Designing a nanobody against a phage regulatory CII family protein

The target is a phage regulatory CII family protein from Desulfovibrionaceae, possibly just one domain of it. The binder is a 117-residue nanobody.

Target sequence: MRETVTRITQNMVLGARQSKWVAEQIGKPYPTMMRELNPYDQSAKLGADTLLEIMRVTRDISALEFMAKELGYQLAPVESRKASGLGEE

Starting nanobody: QVQLAESGGGLVQPGGSLRLSCSASGGDFEEYIMGWYRQAPGKQRELVASILNLLIERTNYADSVKGRFTISRDNVEKRVYLEMNNLKPEDTAVYYCNAGNPSVSYWGQGTQVTVSS

A model of the two together, with the target as the first chain:
């Protein structure tokens, strides 16, 4: 089975002990979030903004790392203080 | 392990204002998403506002309080605040401070807010 952004993101949320709390923080009903994270639900799709908020709340960027690798890129953290951003295209 | 203590609740007339404060001790304060929940009698506890502080501050508000309530945090003093303006009788509830991450939540004991004429 191919890895997908949706599958990886589902695993990020299912790995959380408080997945309903995650849904609260992103402002989405838990059943709705879980339908969007189901890679086999053809009627519900994971939106890019929802993906970003899940990564913010969980502090798990596995889905972003996957996307970068699929495109031939790697990620570097932004330095936290007055440093310049470390962007990748 | 985080201990949370709320203050600032009270009785106020409709249209009035209150400012809730929550102090945190123990643990790494910056590790948590700080939030305010409320529970009215006979209702489930609901998220009112939360504040996430990574590189860029993000806030989330319940639709019923948008434009009236403001959440903020002070990472130096380890406090979170809820400024409540234009209060309505529907805002009457016990307000709870929450510190959470994907693994755990910590709760304060709650502070009563009553909006009545």

The site combines target helix residues W21, E24, Q25, R56, V57 and T58 with loop residues A16, R17, Q18 and R59. At the start, the binder's CDR3 lies along target A16 to W21, its framework meets target E24 and Q25, and CDR1 and CDR2 reach toward target R56 and R59. Numbering is sequential along each chain rather than by an antibody scheme, and all mutations are in the binder.

Every structure and outcome here is a model's prediction, untested by experiment. Each variant is built on the running best, initially the starting nanobody.

1. Relative to the running best, the variant with L55G, G100R and P102A is predicted to bind far worse. It has no reliable pose. Binder P102 had packed against target A16, W21 and T58, and L55 against target V78. Shrinking both may cost packing, while arginine at 100 may crowd target W21, but these effects cannot be separated.

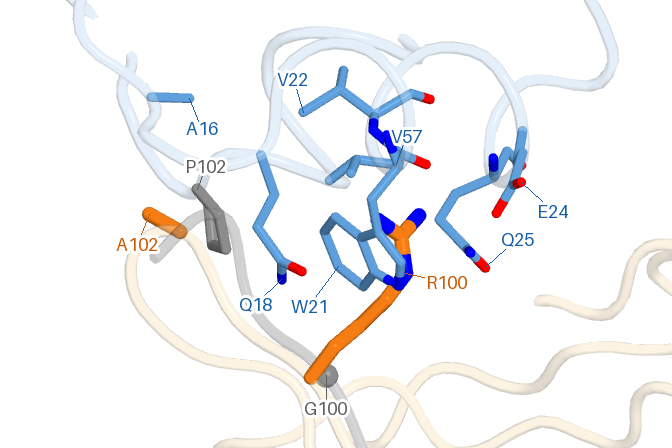
P102A and G100R, overlaid on the earlier pose near target A16, Q18 and W21, with old side chains gray, new ones orange and target residues blue. In every panel, a dashed line is a polar contact in that particular model; some don't hold up in repeat predictions, and the text doesn't count them.

2. In the S50R, L52R and L54V variant, the predicted hold on the target is far weaker. No convincing complex forms. Binder S50 had hydrogen-bonded to target Q25, and both leucines had rested on target R56, with L54 also reaching R59. Adding arginines near this positive patch plausibly causes repulsion.

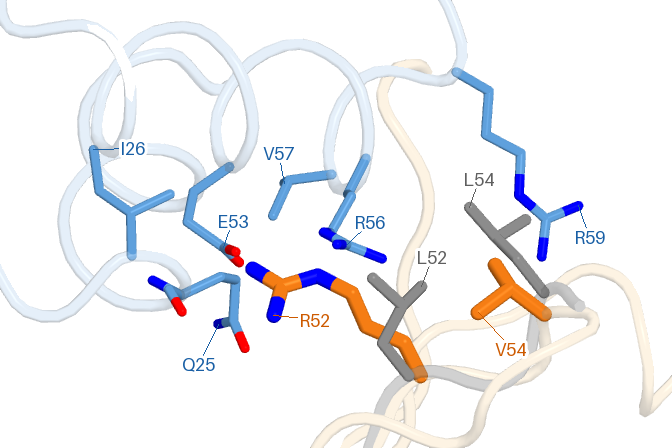
L52R and L54V, overlaid on the earlier pose near target Q25, R56 and R59.

3. For E30W, E31D and V104N, predicted binding is greatly weakened. Binder E30 and V104 had made backbone hydrogen bonds to target R59 and Q18, respectively, while E31 only grazed R59. With no dependable pose for the variant, the cause remains unclear.

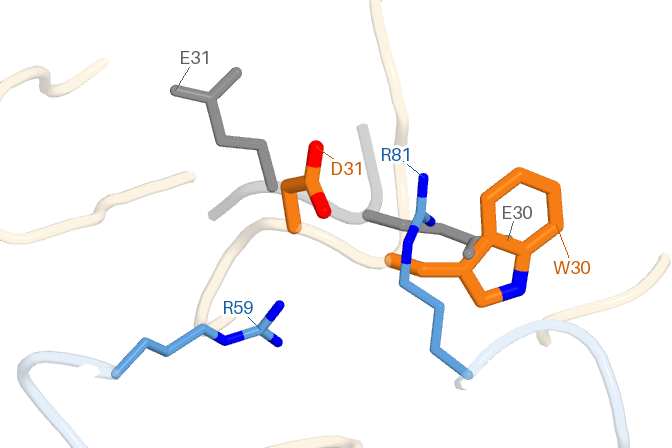
E30W and E31D, shown with target R59 and R81.

4. Relative to the running best, L55R is expected to bind about the same. Arginine packs against target V78 as leucine did, presumably through the hydrocarbon part of its side chain. The starting design stays in place.

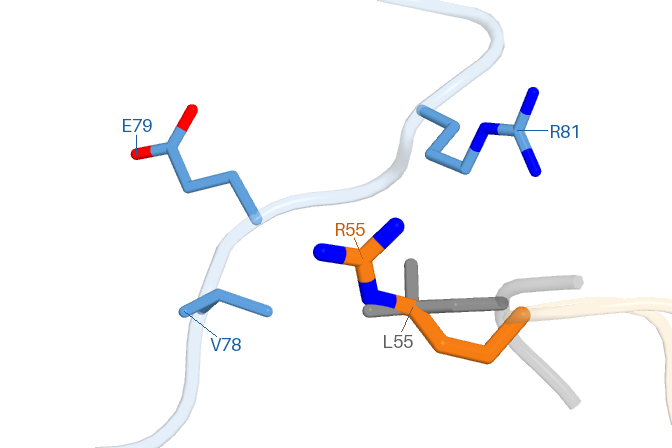
L55R, shown with target V78, E79 and R81.

5. With N98W and S103Q, the modelled hold is far weaker. The pose becomes uncertain. Binder N98 had only brushed target W21, and S103 target R17 and Q18. A light contact need not mean spare room, and tryptophan may be too bulky here, although it is not tested alone.

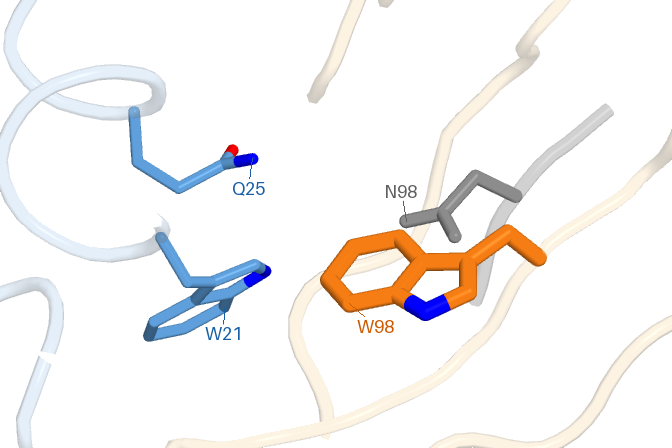
N98W, shown with target W21 and Q25.

6. For E31R, predicted binding is essentially unchanged. A marginal contact with target R59 becomes a close approach of like charges, and binder E30 loses its backbone hydrogen bond to R59. The contacts do not explain why this costs so little. The mutation is not kept.

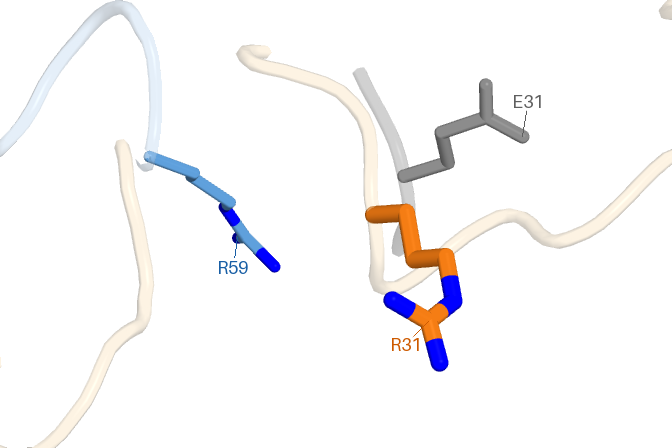
E31R, shown with target R59.

7. Relative to the running best, N101R is predicted to bind worse. Binder N101 had bonded to target Q18 through its backbone, and the variant has no trustworthy pose. Arginine could make the same backbone bond, so its size or charge may be disturbing CDR3.

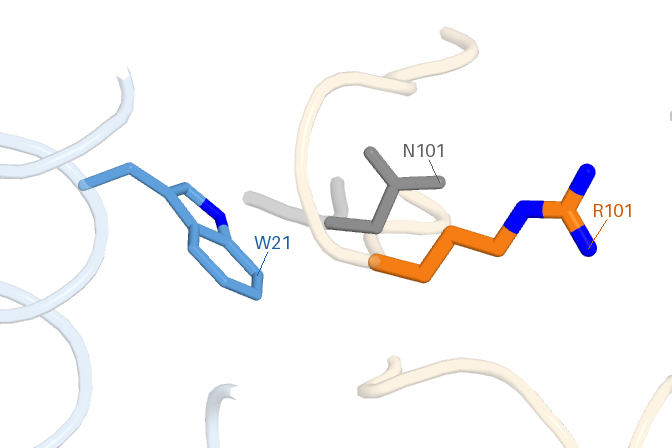
N101R, shown with target W21.

8. In the L54A and S103R variant, the predicted hold is about the same. Alanine gives up leucine's packing on target R56 and R59, while arginine at 103 skims target R17 and Q18 just as serine did. This suggests that the leucine's packing is dispensable. Neither mutation is retained.

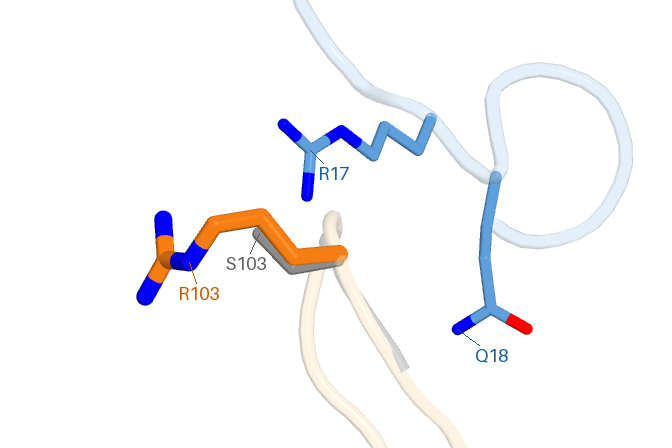
S103R, shown with target R17 and Q18.

9. For L52D and S105V, predicted binding improves. Aspartate replaces leucine's packing on target R56 with a salt bridge. Valine trades serine's hydrogen bond to target Q18 for packing on Q18 and W21, and binder N98 gains a hydrogen bond to W21. Binder I33 loses its contact with target Q25, P102 its packing on W21, and N101 its bond to Q18. An acid beside arginine and a nonpolar group beside tryptophan both make chemical sense, but neither can be credited alone. This variant becomes the running best.

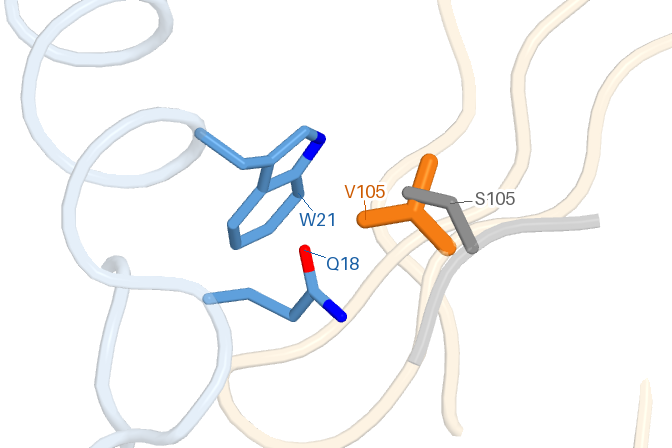
S105V, shown with target Q18 and W21.

10. Relative to the running best, S50N is predicted to bind better. Asparagine keeps serine's hydrogen bond to target Q25 and adds one to that residue's backbone, likely because its amide reaches farther and offers both a donor and an acceptor. Binder D52 also gains a salt bridge to target R59, while L47 stops packing on Q25. S50N is carried forward.

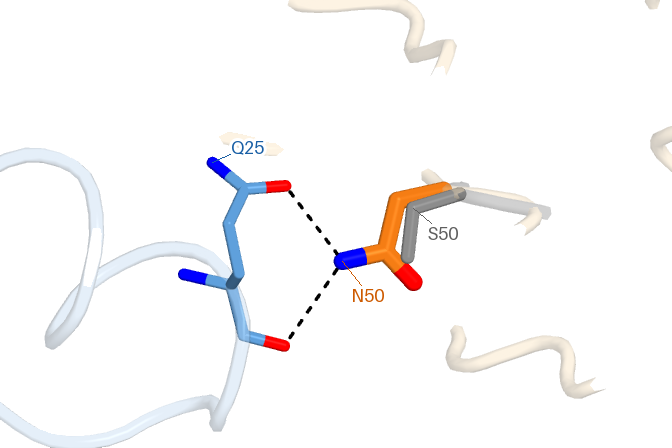
S50N, shown with target Q25.

11. With E31Q and N53Y, the computed hold is about the same. Glutamine at 31 stays as marginal to target R59 as glutamate was. Tyrosine packs on target R81, where asparagine had no lasting contact, but the pair brings no net benefit and is set aside.

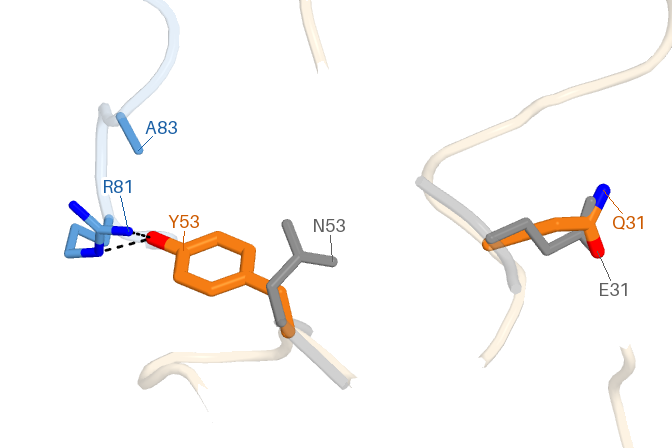
E31Q and N53Y, shown with target R81 and A83.

12. For L55R, tried on the current running best, predicted binding is unchanged. Here leucine has no stable target contact, and arginine adds a hydrogen bond to the backbone of target V78. A bond at the exposed edge may gain little over bonding to water. The running best stands.

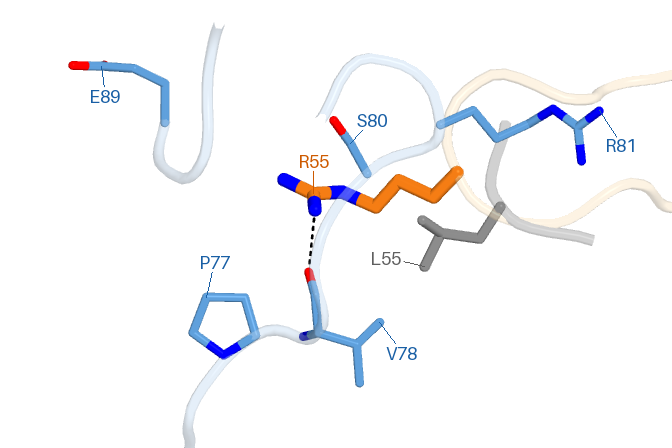
L55R, shown with target P77, V78, S80 and R81.

13. Relative to the running best, the E31Q and L55R variant is expected to bind about the same. Glutamine again just grazes target R59, and arginine, replacing a leucine without steady contact, only brushes target V78 and E79. The shifting contacts of binder position 55 suggest that it is no anchor. Neither change is adopted.

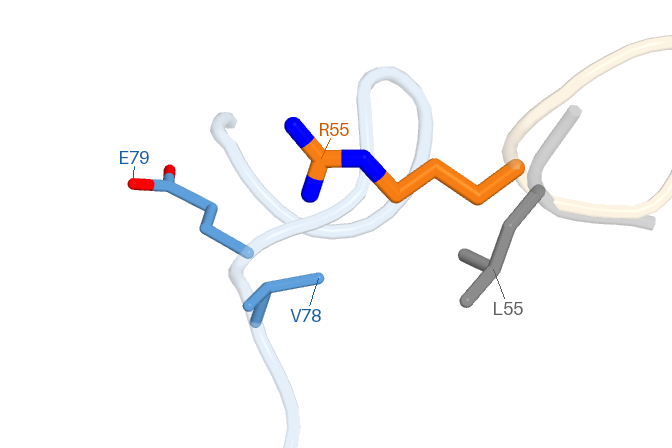
L55R, shown with target V78 and E79.

14. In the N53Y, L54A and L55R variant, the predicted hold is stronger. Unlike asparagine, tyrosine engages the target, packing on V57 and R59 and hydrogen-bonding to the V57 backbone. Position 54 loses its packing on target R59 and its backbone bond to R81, and position 55 has no steady contact before or after. Binder E31 gains a salt bridge to R59 as D52 loses its own. Since tyrosine sat against target R81 in variant 11, the smaller alanine may let it settle differently, though no variant isolates this. All three mutations are carried forward.

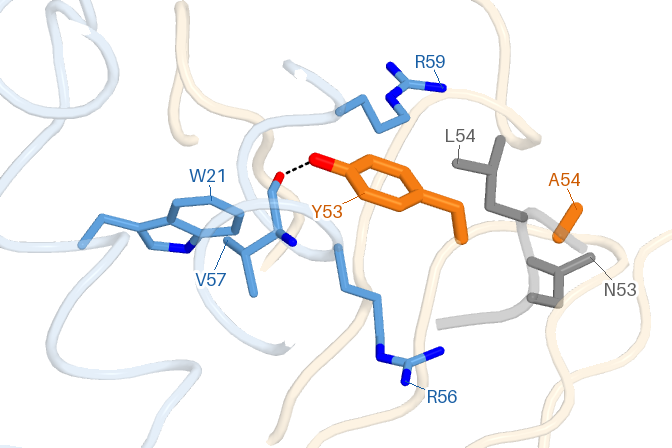
N53Y and L54A, with the old binder overlaid on the new pose near target W21, R56, V57 and R59.

15. For N50S, Y53N and V105S, predicted binding is greatly weakened. No credible pose remains. These reversions remove the asparagine bonded to target Q25, the tyrosine on target V57 and R59, and the valine on target Q18 and W21. The three appear important as a group, though their shares are unknown.

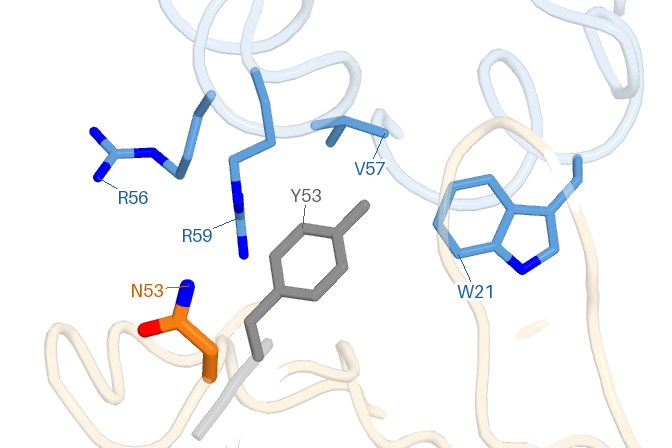
Y53N, shown with target W21, R56, V57 and R59.

16. Relative to the running best, the I33M, G100V and S103H variant is predicted to bind far worse. The model cannot place it with confidence. Binder I33 had packed on target W21 and V57, G100 had lain lightly against W21, and S103 against target R17 and Q18. As in variant 1, a side chain at 100 may crowd the tryptophan, but the other mutations could be responsible.

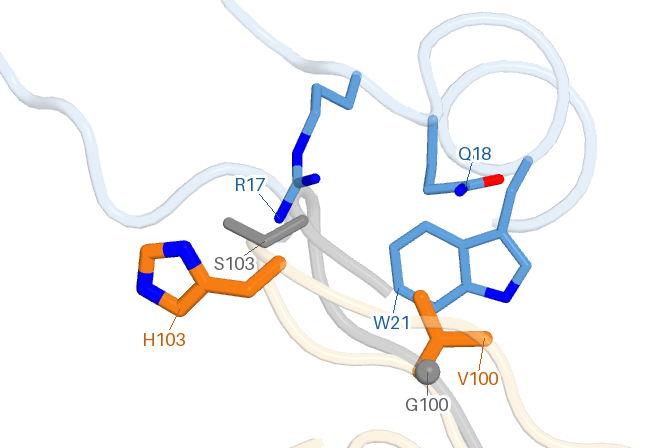
S103H and G100V, overlaid on the earlier pose near target R17, Q18 and W21.

The overall best is variant 14, carrying S50N, L52D, N53Y, L54A, L55R and S105V. It is predicted to bind far better than the starting nanobody, with a confidently modelled interface.

Final nanobody: QVQLAESGGGLVQPGGSLRLSCSASGGDFEEYIMGWYRQAPGKQRELVANIDYARIERTNYADSVKGRFTISRDNVEKRVYLEMNNLKPEDTAVYYCNAGNPSVVYWGQGTQVTVSS

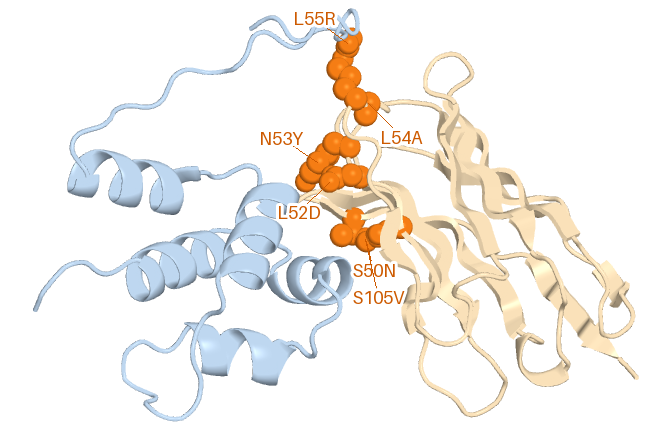
The final complex, with the target pale blue, the binder pale orange and side chains that differ from the start as orange spheres.

Around target W21, the predictions favor compact nonpolar side chains at binder I33 and V105, with N98 supplying a hydrogen bond. Binder P102 packs on target T58 and pairs its backbone with target R17 and Q18. Target E24 and Q25 suit hydrogen-bonding partners: binder Y37 for both, and an amide at 50 for Q25.

Around target R56, V57 and R59, the predictions favor an aromatic residue with acidic neighbors. Binder Y53, accompanied by A54, covers V57 and R59, and E31 pairs with R59, although position 31 tolerates other residues. Binder D52 ends up packing against R56 without a salt bridge, while binder R58 also packs there and forms a salt bridge with target E53. Position 55 accepts leucine or arginine.

The predictions disfavor arginine at binder 101. More tentatively, because these changes come only in combinations, they argue against arginines at 50 and 52, added bulk at 98 or 100, and replacing P102.